The nanobody in this study came to cover a patch on an acylphosphatase from Rhodobacterales made up of a helix, the loop that follows it and the neighbouring β-strands. The patch offered a mixture of charged side chains, nonpolar surface and backbone groups. Every structure and outcome described here was predicted by computation, and none was checked by experiment.

Target sequence: MTTVAMKARVTGRVQGVAFRTWARAEALRHGLTGWVRNEPDGSVRALLMGPSDSVADMVRHMGRGPGAASVKDVLTERTDPDPGISGFSITG

Starting nanobody: EVKLVESGGGLVQPGGSLRLSCAASGSVGIPYEMGWYRQTPGKQRDLVADIRSSGSTNYGDSVKGRFTISRDNTKNTVYLQMNSLKPEDTAVYYCYGLSNNYTLYWGQGTQVTVSS

Predicted structure:
Amino acid sequence: MTTVAMKARVTGRVQGVAFRTWARAEALRHGLTGWVRNEPDGSVRALLMGPSDSVADMVRHMGRGPGAASVKDVLTERTDPDPGISGFSITG
Amino acid sequence: EVKLVESGGGLVQPGGSLRLSCAASGSVGIPYEMGWYRQTPGKQRDLVADIRSSGSTNYGDSVKGRFTISRDNTKNTVYLQMNSLKPEDTAVYYCYGLSNNYTLYWGQGTQVTVSS
């Protein structure tokens, strides 16, 4: 099992639509650690850490989002795992 | 960087078949995953099928047994064979790809209409 860490930026109509709450629930269901937050530019950013297949599933799910969301892009970048993070939290 | 081009949509009678294609081009290696979502007006996109570079496949519950996804890695192309089509399969079908860096790319969509 390979652990990866990915930063994601989600664009579209993704704030004010319960995206972060939905994303936390989905991430925990896949056994991921990390965080999700709104950004001032209207996007949502996340750190996704866990098994490579679970991170891939999570990115795909974020492309759909919760029912009220309209996701345009999910852009990712590899980063180093942060061992100081446990669980999956909403940080902003 | 990655461009996805769908083809194969159209009008078909209930019980009929269609085959969709989606070719990935641009600065691509073999994408980690390719697949299809579909969307009816006013509704969220639903997963139809996906296939990973390993050959592993996944299907939405409503299409299991009727649709088959396959992949030609030499052409970076994914195919969706849709059999036993029903009116509820009517939607815009969007190809998507996950790059090796897990960036998600969408195609522009192709209309599938199942109607008498």

Residues are numbered sequentially along each chain, not by an antibody convention. Each design was made from the baseline, the best sequence up to that point, and compared with it. The first baseline was the starting nanobody, which had no reliable predicted pose on the target.

## Design 1: position 98

L98D left the nanobody a weaker predicted binder. The swap replaced a hydrophobic leucine in CDR3 with a short, negatively charged side chain. Neither sequence could be placed on the target with confidence, so no particular contact explained the decline.

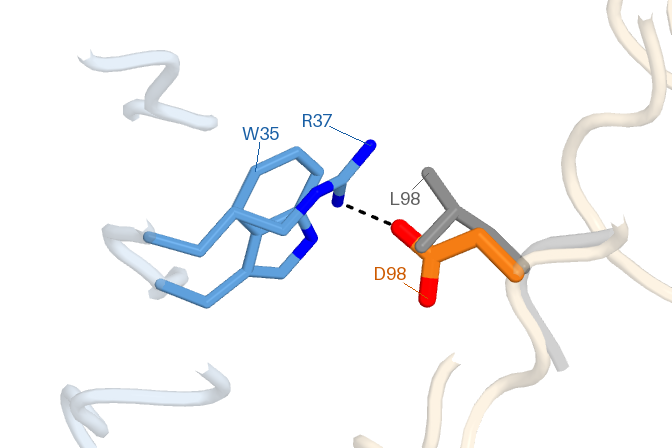
L98D near target Trp35 and Arg37, with the old binder laid onto the new pose, the old side chain gray, the new one orange and target residues blue. Each close-up shows one of several predicted models, with close polar atoms joined by dashes; a bond that most other predictions lack is treated as absent in the text.

## Design 2: positions 52 and 98

The R52Y+L98Y variant, set against the baseline, was also computed to bind more weakly. It removed a positive charge from CDR2 and put a bulky aromatic ring there and in CDR3. The pose remained uncertain, the two swaps could not be judged separately, and the starting sequence stayed the baseline.

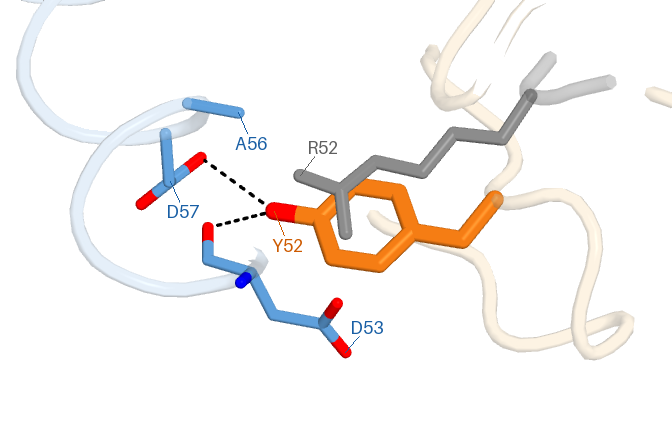
R52Y beside target Asp53, Ala56 and Asp57.

## Design 3: positions 50 and 104

The D50T+L104F variant's predicted affinity for the target increased, and it became the baseline. A defined pose now emerged. In CDR3, Phe104 lay against Arg60, Gly63 and Val74 of the target, and its backbone hydrogen-bonded to that of Val74. Glycine has no side chain, so it plausibly left room for a flat ring to settle against the helix.

Thr50, in CDR2, made no lasting contact, although removing the aspartate's charge may have helped near the acidic part of the helix. Since the swaps came together, neither could take the credit alone.

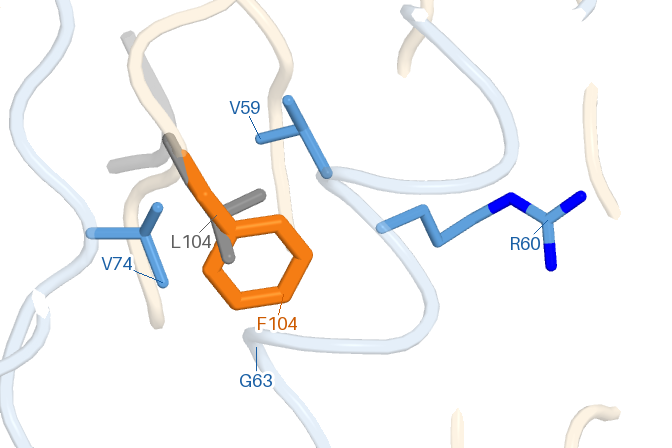
L104F with target Val59, Arg60, Gly63 and Val74.

## Design 4: positions 102 and 104

Y102F+F104W appeared in the model to render the binder far less potent than the baseline. The binder's Tyr102 had rested on target Met6, Val55 and Ala56, while Phe104 had occupied the site by Gly63. With the hydroxyl removed from one ring and the other enlarged, the pose was no longer dependable. Tryptophan may have been too large for its site, but a contribution from Phe102 could not be excluded.

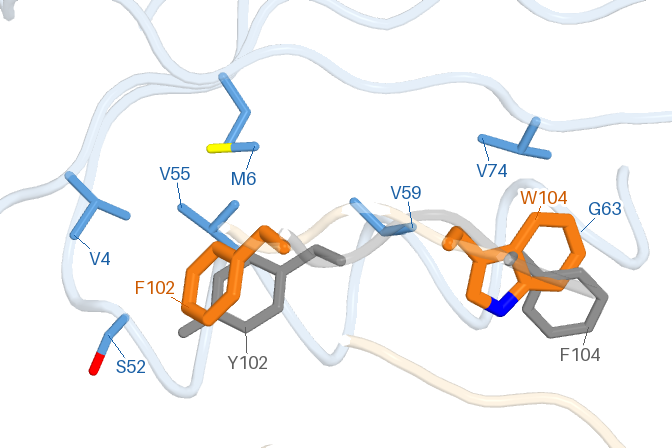
Y102F+F104W among target residues including Met6, Val55, Gly63 and Val74.

## Design 5: position 52

With R52Y alone, predicted binding went down sharply. In the baseline, Arg52 of CDR2 had formed salt bridges with Asp53 and Asp57 on the target helix. Tyrosine could offer a hydrogen bond but no positive charge, and the variant had no well-defined pose. This single swap suggested that charge pairing at the acidic end of the helix was an important anchor.

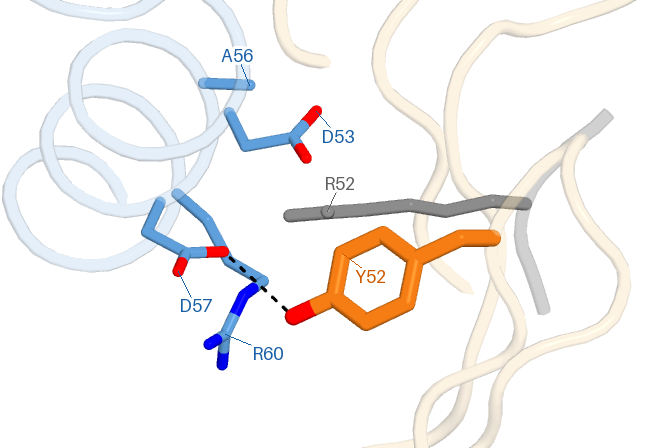
R52Y facing target Asp53, Ala56, Asp57 and Arg60.

## Design 6: position 103

T103N left the nanobody a stronger predicted binder and was carried into the baseline. Thr103, in CDR3, had leaned on target Leu75 and hydrogen-bonded with both the side chain and the backbone of Thr76. Asn103 kept these interactions, although a bond from its own backbone to Thr76 dropped out. The contacts therefore did not explain the gain. Both residues were small and polar, a reasonable match for a strand presenting hydrogen-bonding groups.

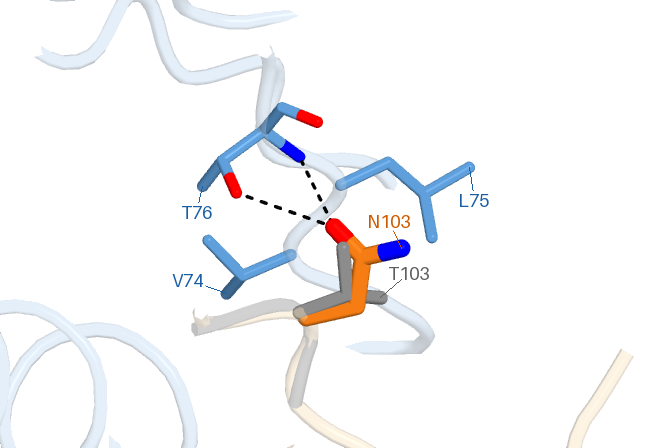
T103N alongside target Val74, Leu75 and Thr76.

## Design 7: position 104

The F104N variant, set against the baseline, was a far weaker binder in the prediction. The ring that had covered target Arg60, Gly63 and Val74 gave way to a small amide, and no convincing pose remained. Asparagine still had the backbone atoms needed to bond with Val74, so the loss pointed to the side chain, whose broad nonpolar face probably held this part of CDR3 in place.

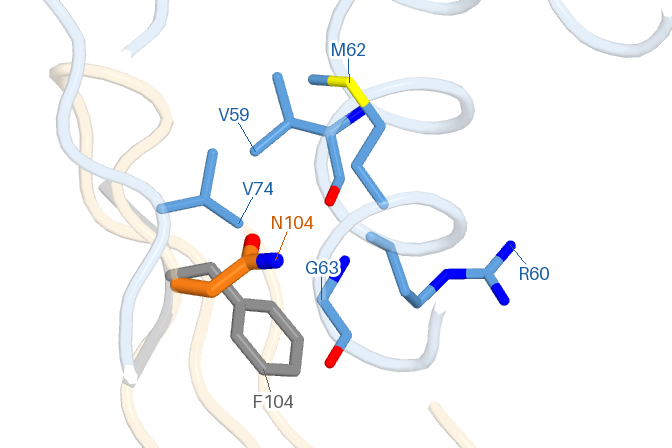
F104N laid onto the earlier design's pose, with target Val59, Arg60, Met62, Gly63 and Val74.

## Design 8: positions 98 and 104

The L98N+F104I variant's computed affinity decreased greatly. The binder's Leu98 had been seated on target Ala56 and Val59, whereas Asn98 only grazed Arg60. Ile104 preserved the backbone bond to target Val74 and touched Val59, Gly63 and Val74, but no longer Arg60.

The changes spread across the interface. The binder's Arg45 gained a hydrogen bond to the backbone of target Val71, and its Trp106 a backbone pairing with Lys72. However, its Glu33 and Arg52 lost their salt bridges to target Arg60 and Asp57, respectively, and its Tyr96 came away from Arg60. The new bonds apparently could not make up for a loosened hold on the helix.

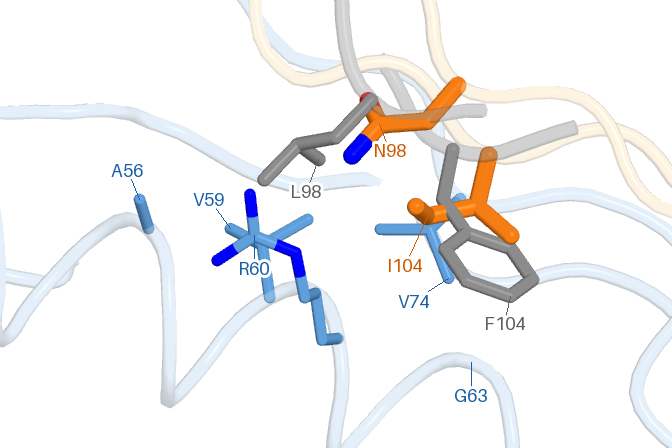
L98N+F104I with target Ala56, Val59, Arg60, Gly63 and Val74.

## Design 9: positions 33 and 96

E33R+Y96F was predicted to make the binder much less potent than the baseline. Glu33, in CDR1, had formed a salt bridge with target Arg60 while sitting close to the like charge of Asp57. Tyr96, in CDR3, had also lain against Arg60. In the variant the pose became uncertain. Charge reversal might have eased the repulsion from Asp57, but it would have set one arginine against another. That seemed the likelier cause, though the loss of the tyrosine hydroxyl was not tested alone.

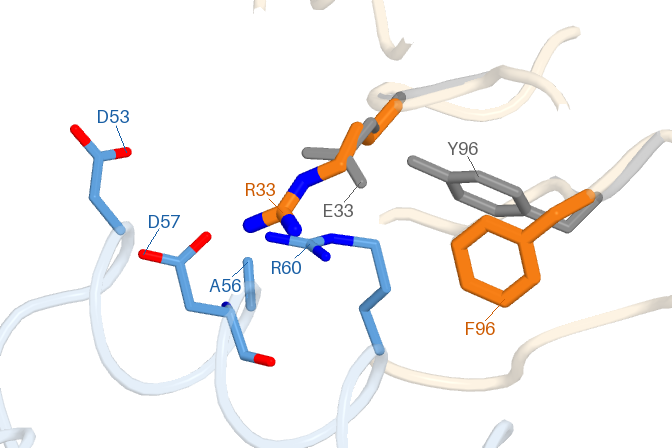
E33R+Y96F laid onto the earlier design's pose, with target Asp53, Ala56, Asp57 and Arg60.

## Design 10: position 50

With T50Y, predicted binding stayed about where it was. Thr50 of CDR2 had no persistent partner, while the longer tyrosine reached target Arg60. That arginine was already engaged by several binder residues, which may be why another contact brought no clear benefit. The baseline kept threonine.

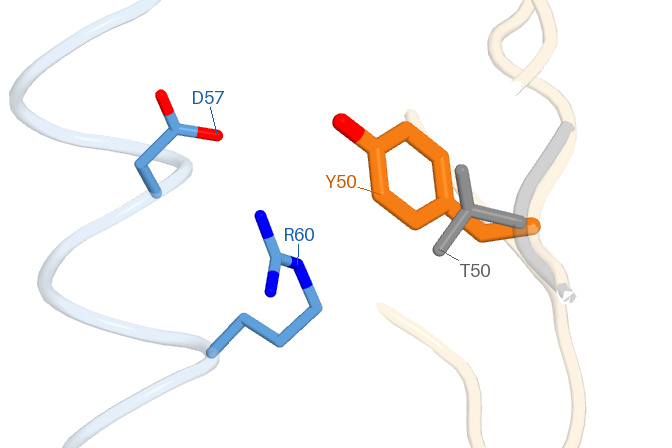
T50Y near target Asp57 and Arg60.

## Design 11: position 101

N101Q left the nanobody an equally good predicted binder and was not adopted. This CDR3 residue hydrogen-bonded to target Thr76 through its backbone, both before and after the swap. Lengthening the side chain by one carbon presumably mattered little because the side chain took no part in that bond.

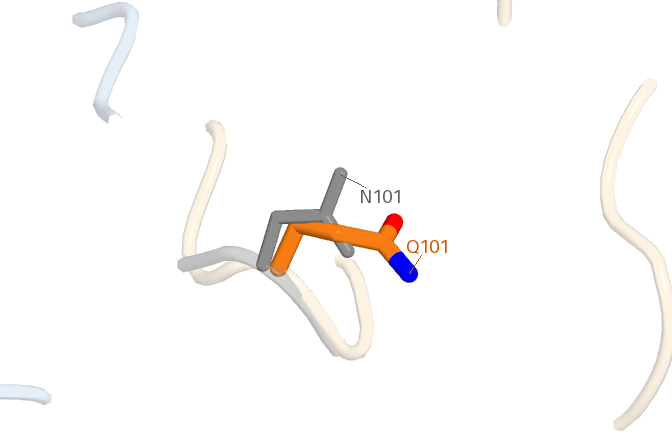
N101Q, with no target residue close enough to be drawn.

## Design 12: position 98

The L98K variant, compared with the baseline, was expected to bind far more weakly. Leu98 had covered the nonpolar side chains of target Ala56 and Val59, and with lysine the binder could not be placed reliably. Burying a charge there, close to target Arg60, would probably have been costly. Together with the earlier aspartate result, this suggested that neither sign of charge suited the position.

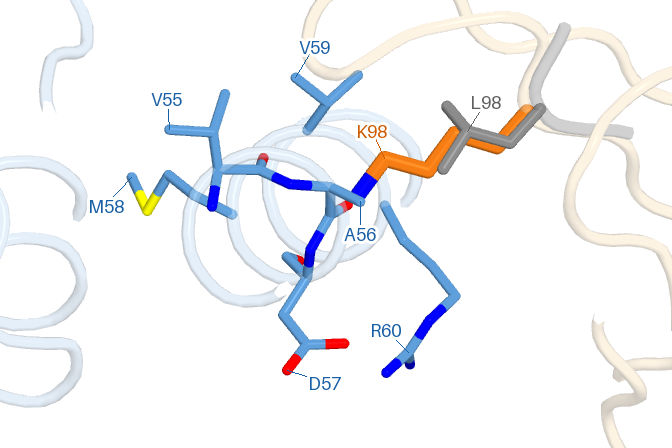
L98K laid onto the earlier design's pose, with target residues including Ala56, Val59 and Arg60.

## Design 13: positions 102 and 104

The Y102S+F104L variant's modelled affinity fell steeply, and its pose was left in doubt. Serine was too small and polar to replace the packing of Tyr102 on target Met6, Val55 and Ala56. Leucine restored the starting residue at 104, removing the ring from Arg60, Gly63 and Val74. Both swaps reduced the nonpolar surface of CDR3, and either could have driven the loss.

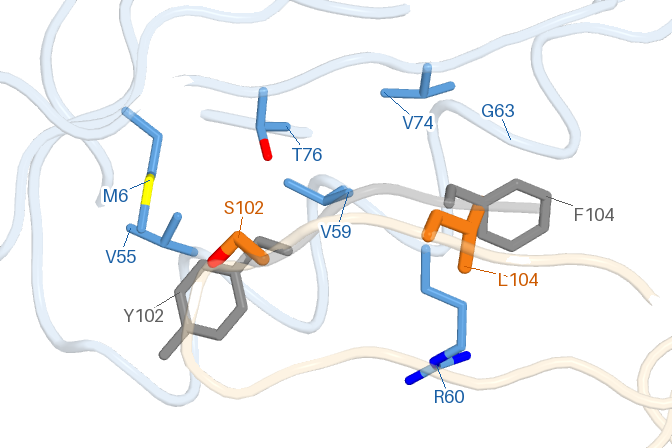
Y102S+F104L among target residues including Met6, Val55, Arg60, Gly63 and Val74.

## Design 14: positions 32 and 103

Y32F+N103L rendered the binder, by prediction, far less potent than the baseline. Tyr32 of CDR1 had hydrogen-bonded to target Asp53 and rested on Ala56, while Asn103 had bonded to target Thr76. Each swap removed a polar side-chain group, and no trustworthy pose resulted. Hydrophobic bulk seemed a poor substitute for these hydrogen bonds, although the share of each swap was unknown.

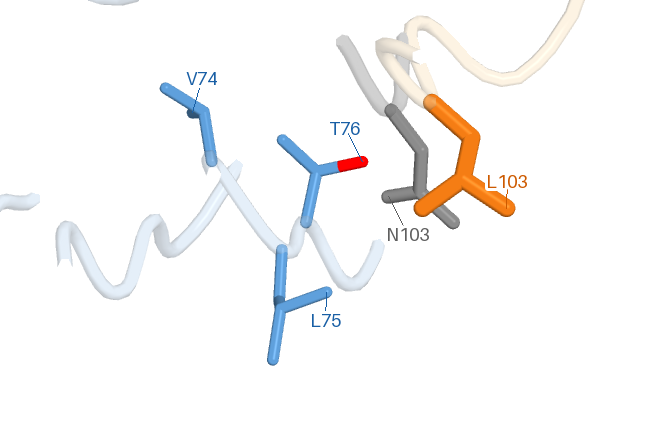
The N103L swap beside target Val74, Leu75 and Thr76.

## Design 15: position 102

With Y102I, predicted binding went up, and the variant became the baseline. Tyr102 had touched target Met6, Val55 and Ala56. Ile102 kept Met6 and Ala56, exchanged Val55 for Val59, and added a hydrogen bond from its backbone to target Thr76. The binder's Leu98 also came into contact with Arg60. A compact, branched hydrophobe probably fitted between helix and strand better than the long ring, allowing CDR3 to sit closer.

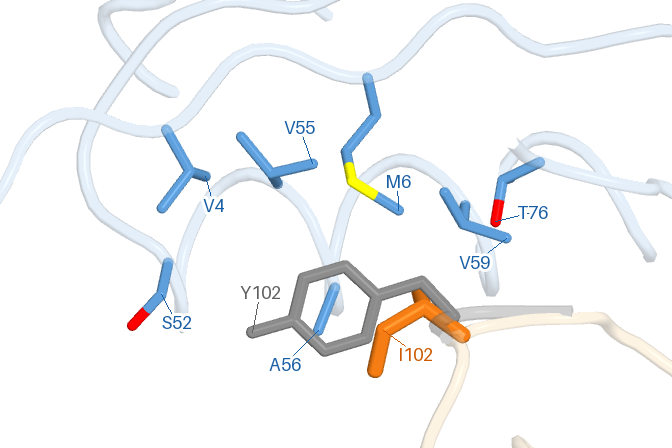
Y102I among target residues including Met6, Val55, Ala56, Val59 and Thr76.

## Design 16: positions 33 and 98

E33K+L98I left the nanobody a much weaker predicted binder, without a settled pose. Lysine put a positive charge where the binder's Glu33 had paired with target Arg60, echoing the earlier arginine swap. Isoleucine stayed hydrophobic but branched nearer the backbone than Leu98, which had fitted against target Ala56, Val59 and Arg60. Charge reversal was a plausible explanation, but neither swap was isolated.

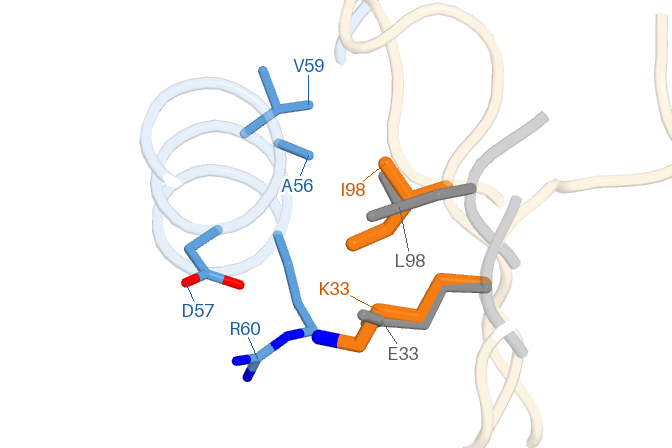
E33K+L98I laid onto the earlier design's pose, with target Ala56, Asp57, Val59 and Arg60.

## Design 17: position 56

The S56E variant, set against the baseline, was an equivalent binder in the prediction. Neither serine nor glutamate at this CDR2 position made a sustained contact with the target, so the added charge probably lay outside the interface. The baseline kept serine.

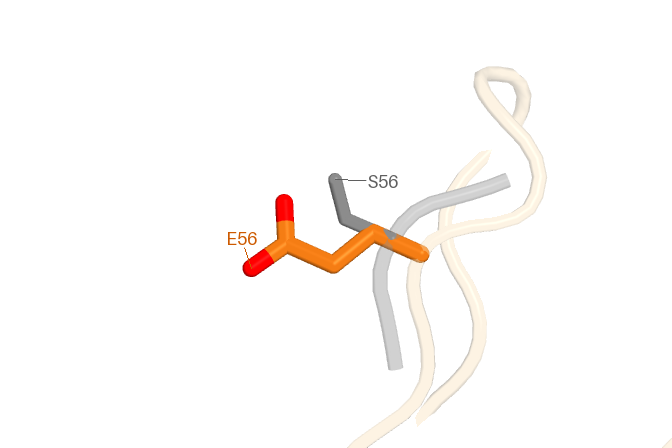
S56E, with no target residue near enough to be shown.

## What the predictions favored

The best sequence was that of design 15, carrying D50T+Y102I+T103N+L104F. It had a confidently modelled interface and was predicted to bind far better than the starting nanobody.

Final nanobody: EVKLVESGGGLVQPGGSLRLSCAASGSVGIPYEMGWYRQTPGKQRDLVATIRSSGSTNYGDSVKGRFTISRDNTKNTVYLQMNSLKPEDTAVYYCYGLSNNINFYWGQGTQVTVSS

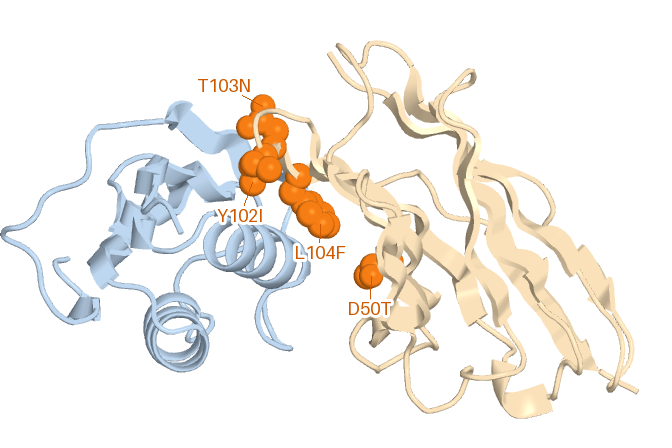
The whole final complex, with the target pale blue, the binder pale orange and the side chains that differ from the start as orange spheres.

The predictions favored a CDR3 that laid nonpolar side chains on the target helix while hydrogen-bonding to the adjacent strand. Leucine was preferred at 98, over target Ala56, Val59 and Arg60; isoleucine at 102, against Met6, Ala56 and Val59; and phenylalanine at 104, across Arg60, Gly63 and Val74. Position 103 was best served by a small polar residue, asparagine, facing target Thr76.

Around this core, the favored binder matched the charges of the helix. Its Arg52 paired with target Asp57, its Glu33 with Arg60, and its Tyr32 donated a hydrogen bond to Asp53. Untested framework residues extended the contact: the binder's Tyr37, Gln44 and Arg45 met target Arg64, and its Trp106 bonded to the backbone of Gly63 and Val71. Binder positions 50, 56 and 101 tolerated the swaps made singly there, with no predicted gain.

The clearest things to avoid were a charge at binder position 98, a small polar residue at 104 and loss of the arginine at 52. On the weaker evidence of paired swaps, the predictions also disfavored a positive charge at 33, serine at 102, tryptophan or aliphatic residues at 104, and removal of the hydrogen-bonding groups at 32 and 103.